Engineer: A histidine sits beside a pair of cysteines on our target, the copper resistance protein CopZ from Actinomycetota. Here is the target sequence: MQERFEVPDVSCEHCKSAIEGALRPLAGVQSALVDVDGKTTIVDYDENVIDRGAIAAVIEEEGYPVST

The binder is an antibody Fv, with heavy and light chains each numbered sequentially, and it starts as: VH: EVQLVESGAEVKKPGASVKVSCKASGYDFTSGSIHWVRQAPGQRLEWMGWIRPISGRTKYSQKFQDRVTITRDTSASTAYMELSSLRSEDTAIYYCARGFKLVPSGGRYKIRRAIDYWGQGTLVTVSS VL: QSALTQPASVSGSPGQSITISCTGTSSDVGSFDYLSWFQQHPGKAPKLMLYDVSNRPSGVSSRFSGSKSGNTASLTISGLQAEDEADYYCSSLTSDKKAVFGGGTKLTVL

The two are predicted to dock like this:
Amino acid sequence: MQERFEVPDVSCEHCKSAIEGALRPLAGVQSALVDVDGKTTIVDYDENVIDRGAIAAVIEEEGYPVST
Amino acid sequence: EVQLVESGAEVKKPGASVKVSCKASGYDFTSGSIHWVRQAPGQRLEWMGWIRPISGRTKYSQKFQDRVTITRDTSASTAYMELSSLRSEDTAIYYCARGFKLVPSGGRYKIRRAIDYWGQGTLVTVSS
Amino acid sequence: QSALTQPASVSGSPGQSITISCTGTSSDVGSFDYLSWFQQHPGKAPKLMLYDVSNRPSGVSSRFSGSKSGNTASLTISGLQAEDEADYYCSSLTSDKKAVFGGGTKLTVL
């Protein structure tokens, strides 16, 4: 399953590295890509292992509120 | 099962620094956050900051941000808190505690955002 | 002034119910999306009693319950016992994920 997360506070490569580094090791996350200019994170994940809410919470814990 | 074991008590002089360690076991250290909270004798709990072990990202209390540094060693499952420029007012018990984490529930990982397990506390005494 | 306000002390008799309040002084803190309650006995680390206002972790007695109304959260202890005598702290997260603790409430069992 692929999902887009709106992350308006992403502004730099350090932001991108922090978010991707936090998401990629998670069980059930297959890939994570931050678009700094687009202010988004695109995540491929197994919804039987991890849900959208958990992924969003990880992004927020890195200091980047997720818009909905 | 989940344990946070802190380093032993320390006695320091004013102007020195202290570094307290917090070794985690019984869970995936990279799956959560570690908070540092202090308590001076007879006083309230006072939050100092947290670290996300997987990224190394930190957040600090405004009161402490100029003097506190929180780090970790993921291969040792250990977080560290260093407080510099110690004063007698820094005499306190320093706790580490697990915060945000993914927990297994019903075959999925779900979020718990509470501080749930605490270390035993490390007494730091600053005396002239 | 603390962003979370608790009474300094409360008291009750064995078998009674008591309630400890925690009031947020701003909407950032007082929304209580992530409010917790901790029990601390003298010389011990705090213990999580409730999280997300009303959820009990495994091993916490059902005598402990939580609720909120407006900008005030409440911890209720029913069937008060001598071992409930302790300090109680509420804690909340700000929108930027910093933790805030209340000033603590000393519960005396008479």

Analyst: Every structure and outcome we discuss is computed, from models judged at the interface, and none is measured.

Engineer: The first round is light Lys97Arg, in CDR-L3. The starting design has no reliable pose, so the lysine's contacts are unknown. Would you expect this to help engagement?

Analyst: Yes, it is predicted to help, and it becomes the current lead. Arg97 rests against target Glu60 and forms a salt bridge with it. Arginine's longer reach and broad charged tip probably suit that carboxylate better.

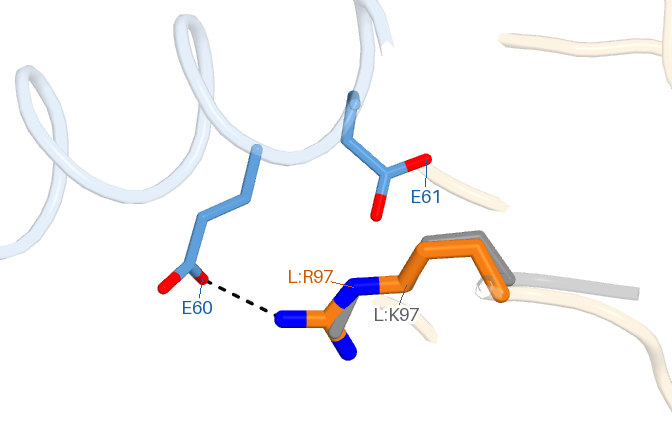
Light Lys97Arg near target Glu60 and Glu61, with the old side chain gray, the new one orange and target residues blue. Dashes in these pictures mark polar contacts in a single prediction; the text goes by what most predictions agree on, which may be fewer bonds.

Engineer: Next come heavy Arg57Glu, Phe100Ser and Tyr109Glu. Arg57 hydrogen-bonds to target His14, Tyr64 and the Glu62 backbone. Phe100 lies against target Ala57, Val58 and Glu61, and Tyr109 against Ala27 and Val49. Which way does binding move?

Analyst: Sharply downward in the prediction, with no dependable pose left. Adding acids against an acidic target while removing two aromatic rings is a plausible cause.

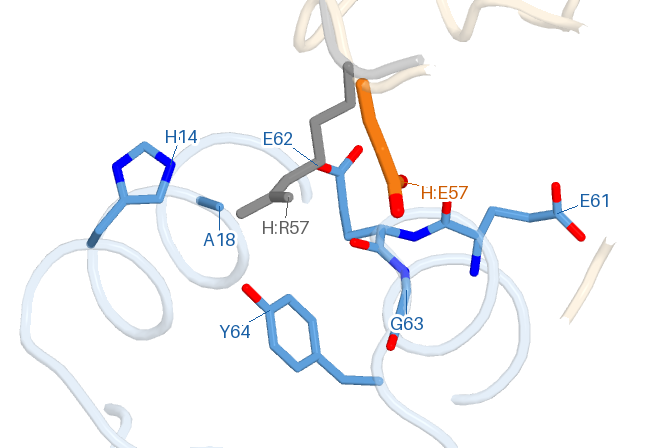
Heavy Arg57Glu overlaid on the earlier pose, near target His14, Glu62 and Tyr64.

Engineer: Suppose heavy Arg57Gly, Gly107Arg and Tyr109Ala go in. Arg57 and Tyr109 have those same contacts, and Gly107 grazes target Asn48 and Val49. What happens?

Analyst: Predicted binding falls steeply, and the pose is again uncertain. No acid is added here, so losing two large contacting side chains may be enough, though Arg107 could also crowd the loop.

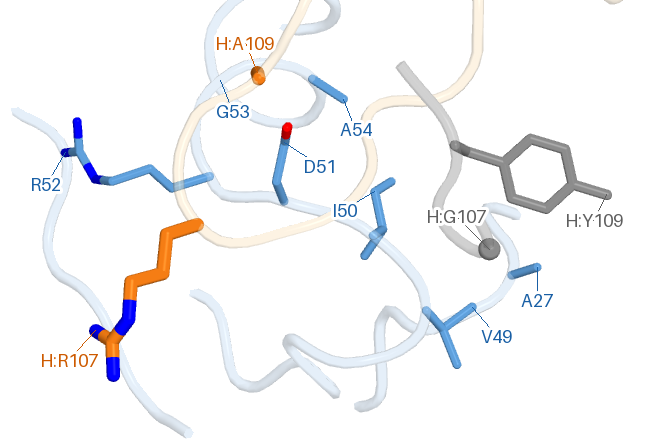
Heavy Tyr109Ala and Gly107Arg overlaid on the earlier pose, near target Ala27, Val49 and Ile50.

Engineer: Take heavy Phe100Ser and Tyr109Lys with light Arg97Ala, replacing both rings and the partner of target Glu60. Improvement or regression?

Analyst: A large predicted regression, without a settled pose. Two nonpolar contacts and a salt bridge are at stake together, so no single swap takes the blame.

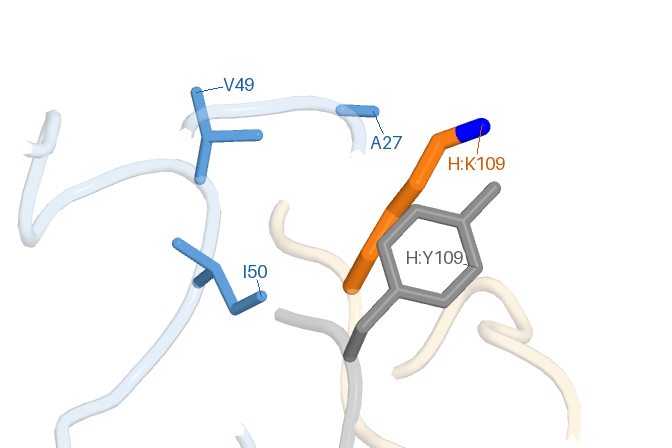
Heavy Tyr109Lys near target Ala27, Val49 and Ile50.

Engineer: Now heavy Ser31Ala and Arg52Ser. Ser31 has no lasting contact, while Arg52 leans on target Glu61 and salt-bridges Glu62. Does this make a weaker binder?

Analyst: Yes, weaker in the model, which cannot place it with confidence. Giving up that charge pair with nothing to compensate seems the likelier cause.

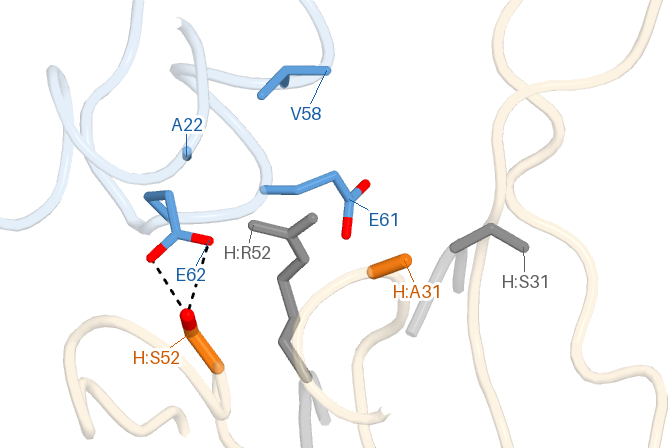
Heavy Arg52Ser and Ser31Ala, with target Val58, Glu61 and Glu62.

Engineer: This round has heavy Leu102Ile and Arg113Asn with light Arg97His. Leu102 touches target Leu26, Arg113 salt-bridges Glu60 and Glu61, and Arg97 pairs with Glu60. Should it help?

Analyst: No, it should hinder engagement badly, and no clear pose emerges. Asparagine and a mostly neutral histidine probably cannot replace two positive charges facing those glutamates.

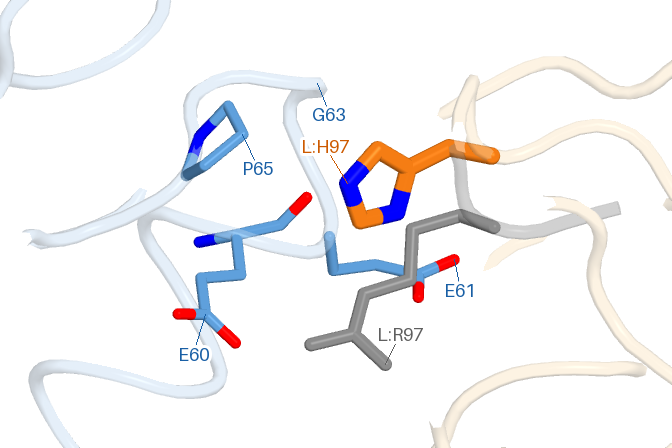
Light Arg97His near target Glu60 and Glu61.

Engineer: Consider heavy Arg52Ser, Pro53Arg and Tyr109Ile. Arg52 pairs with target Glu62, Pro53 has no regular partner, and Tyr109 covers Ala27 and Val49, with a backbone hydrogen bond to the latter. Which direction?

Analyst: Upward, by prediction, and all three swaps enter the current lead. Ser52 hydrogen-bonds to target Glu62, Arg53 lies against Glu61, and Ile109 keeps Ala27 and the backbone bond. Heavy Ser33 and Trp50 also reach Glu61, and the heavy Ile54 backbone bonds to Glu62, although heavy Arg113 and light Arg97 each lose a salt bridge. Arg52Ser fared poorly before, so its company matters. Perhaps the small serine lets CDR-H2 settle closer while Arg53 restores the charge.

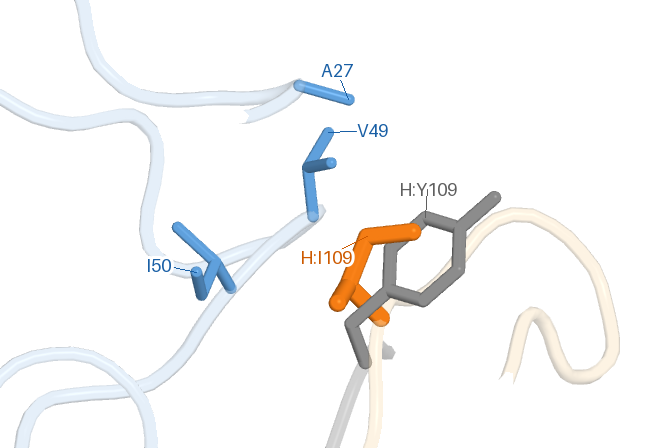
Heavy Tyr109Ile near target Ala27, Val49 and Ile50.

Engineer: What if heavy Lys101Phe and Pro104Leu are introduced? Neither old residue touches the target consistently.

Analyst: Modelled binding increases, and both are carried forward. Phe101 settles against target Val58 and Glu61, while Leu104 finds no partner. Heavy Arg113 regains its Glu61 salt bridge, and heavy Ser33 loses its hydrogen bond. A ring covering nonpolar helix surface is a reasonable explanation, though it isn't tested alone.

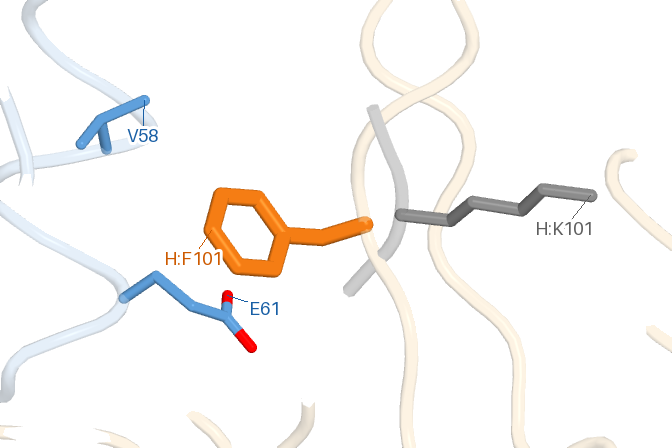
Heavy Lys101Phe beside target Val58 and Glu61.

Engineer: Then heavy Ser31Ala, Ser55Gly and Arg112Ile. Only Ser55 has steady contacts, hydrogen-bonding to target His14 and Glu62 through its backbone, with further bonds to Glu62. Better or worse than the current lead?

Analyst: A predicted improvement, so all three stay. Gly55 keeps the backbone bonds, and heavy Ile54 gains contact with target Gly21. Ala31 and Ile112 make no stable contact. Glycine may let the turn fit more snugly, but the credit can't be divided.

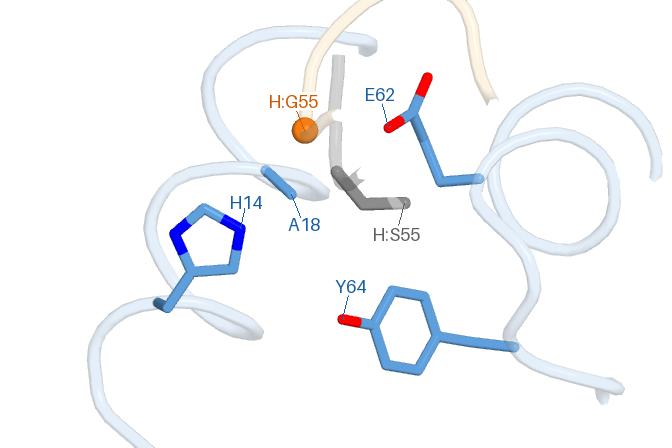
Heavy Ser55Gly near target His14, Ala18, Glu62 and Tyr64.

Engineer: Try heavy Leu104Val and Ile109Val. Leu104 is free of the target, while Ile109 now sits on target Ala27 and Ile50 and bonds to the Val49 backbone. Is binding weaker?

Analyst: No, it is predicted to be about unchanged, and the current lead stands. Val109 keeps the same contacts and Val104 brushes Ala27. Light Arg97 trades packing for a salt bridge at target Glu60, and heavy Arg108 leaves Asn48. Either branched side chain seems adequate at 109.

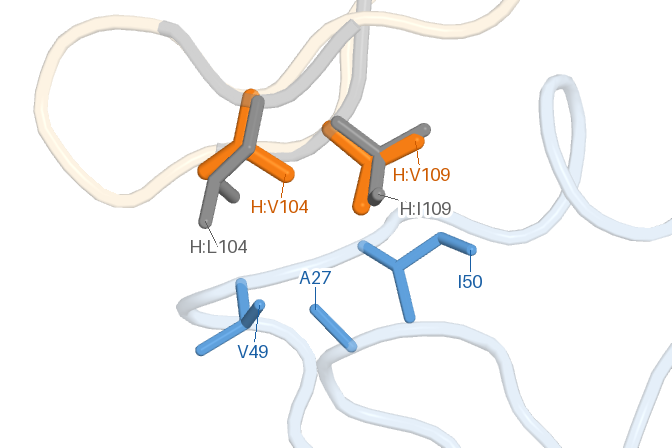
Heavy Ile109Val and Leu104Val near target Ala27, Val49 and Ile50.

Engineer: Heavy Arg113His comes alone, and in the current lead Arg113 no longer holds a steady contact. Would you expect it to help?

Analyst: No, it is expected to hinder engagement. His113 just skims target Ala57, and heavy Leu104 picks up Ala27. These contacts don't explain the drop. Arginine may contribute longer-range attraction to the glutamates or support the loop's shape.

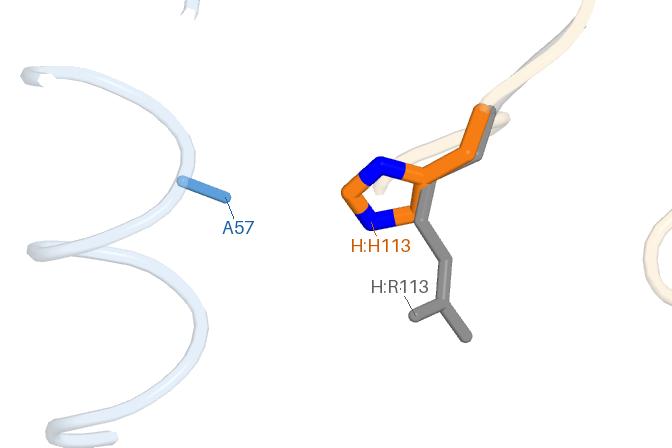
Heavy Arg113His beside target Ala57.

Engineer: For heavy Leu102Ile alone, at the residue touching target Leu26, which way does binding go?

Analyst: There is no clear predicted change, so leucine stays. Ile102 still meets Leu26, though heavy Ile54 slips off target Ala18. This suggests the other two swaps drove the loss in round six, albeit on a different lead.

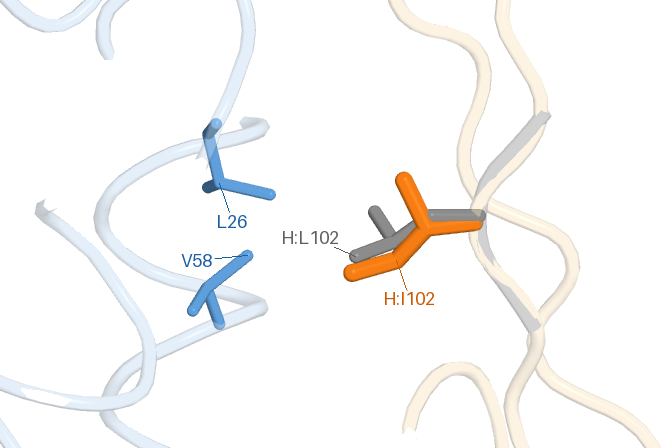
Heavy Leu102Ile near target Leu26 and Val58.

Engineer: Say we introduce heavy Ser33Gly and Gly107Val. Ser33 lightly touches target Glu61, and Gly107 grazes Asn48 and Val49. What happens?

Analyst: Computed binding decreases. Neither new residue holds a contact. Heavy Arg57 gains a salt bridge to target Asp9 and heavy Phe101 meets Ala57 and Val58, but heavy Arg53 loses its bond to the Ala22 backbone, and heavy Ile54 leaves Ala18 and Gly21. That hold on the helix apparently outweighs the gains.

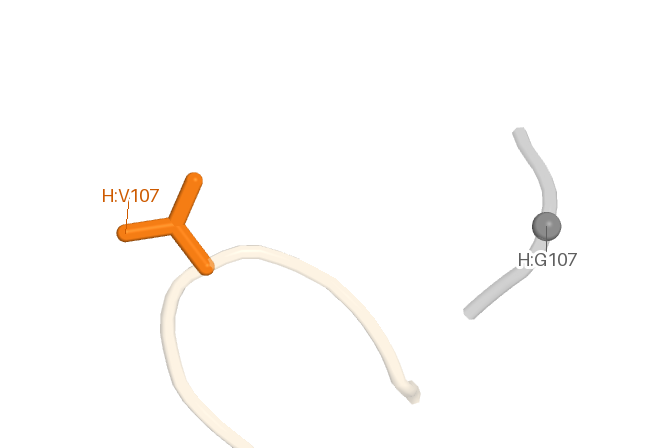
Heavy Gly107Val, with the old binder overlaid on the new pose and no target residue close enough to draw.

Engineer: Now heavy Ser52Val and Arg57Gln. Ser52 hydrogen-bonds to target Glu62, while Arg57 bonds to the Gly63 backbone and lies along Gly63 and Tyr64. Improvement or regression?

Analyst: A major regression in the model. Val52 still touches Glu62 but has no hydroxyl to offer, and Gln57 makes only glancing contact with Glu62, Gly63 and Tyr64. Heavy Ile54 also loses target Ala18. The missing hydrogen bonds and charge probably account for it.

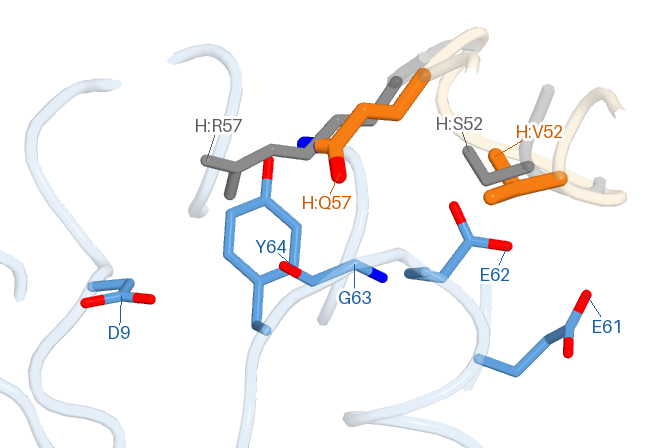
Heavy Arg57Gln and Ser52Val near target Glu61, Glu62, Gly63 and Tyr64.

Engineer: Take heavy Ser52Arg, Phe100Gly and Ile109Leu. Ser52 bonds to target Glu62, Phe100 covers Val58 and Glu61, and Ile109 sits on Ala27 and Ile50. Is this weaker?

Analyst: Yes, predicted to be far weaker, with no trustworthy pose. Removing the ring is an obvious suspect, but arginine may no longer fit at 52, and leucine branches differently from isoleucine.

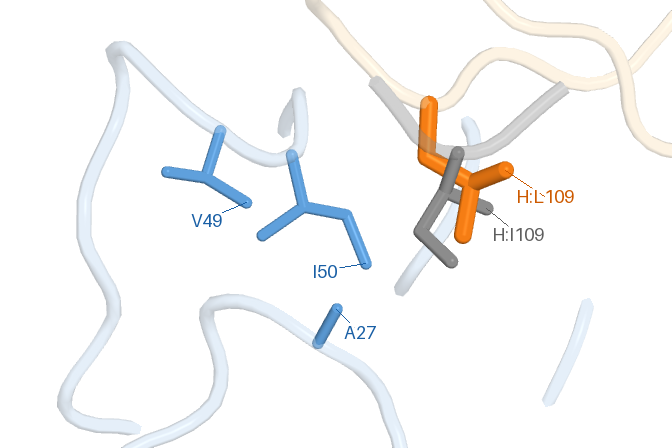
Heavy Ile109Leu near target Ala27, Val49 and Ile50.

Engineer: Which design is best overall?

Analyst: The lead from round nine, with a confidently modelled interface and far better predicted binding than the start. It carries light Lys97Arg and heavy Ser31Ala, Arg52Ser, Pro53Arg, Ser55Gly, Lys101Phe, Pro104Leu, Tyr109Ile and Arg112Ile: VH: EVQLVESGAEVKKPGASVKVSCKASGYDFTAGSIHWVRQAPGQRLEWMGWISRIGGRTKYSQKFQDRVTITRDTSASTAYMELSSLRSEDTAIYYCARGFFLVLSGGRIKIIRAIDYWGQGTLVTVSS VL: QSALTQPASVSGSPGQSITISCTGTSSDVGSFDYLSWFQQHPGKAPKLMLYDVSNRPSGVSSRFSGSKSGNTASLTISGLQAEDEADYYCSSLTSDRKAVFGGGTKLTVL

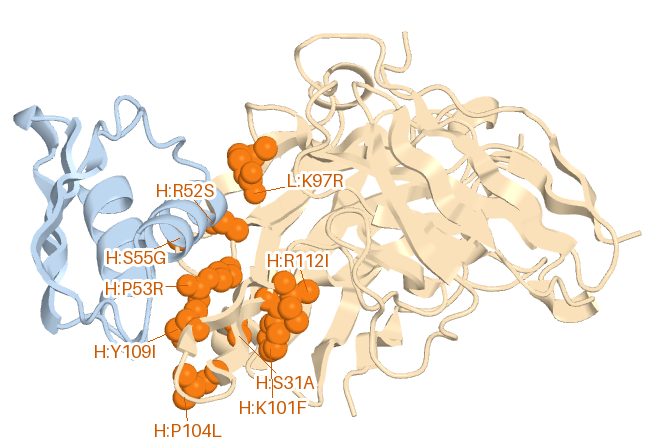
The whole final complex, with the target pale blue, the binder pale orange and side chains that differ from the start as orange spheres.

Engineer: So what does this target want from a binder?

Analyst: The predictions favor arginines around target Glu60, Glu61 and Glu62. Single swaps support this at light 97, which ends up paired with Glu61, and at heavy 113, even without steady contact.

In heavy CDR-H2, they favor a small hydrogen-bonding Ser52 at Glu62, together with Arg53 reaching the Ala22 backbone. Ile54 lies on the helix from Ala18 to Ala22, the Gly55 backbone meets His14 and Glu62, and Arg57 spans Gly63 and Tyr64.

In heavy CDR-H3, they favor nonpolar side chains: Phe100 over target Val58 and Glu61, leucine or isoleucine at 102 against Leu26, Ile111 on Ala54, and isoleucine or valine at 109, its backbone bonded to Val49.

They disfavor removing heavy Arg57, shrinking Phe100, enlarging Gly107 or putting a charge at 109, though each of those warnings comes from swaps made in combination.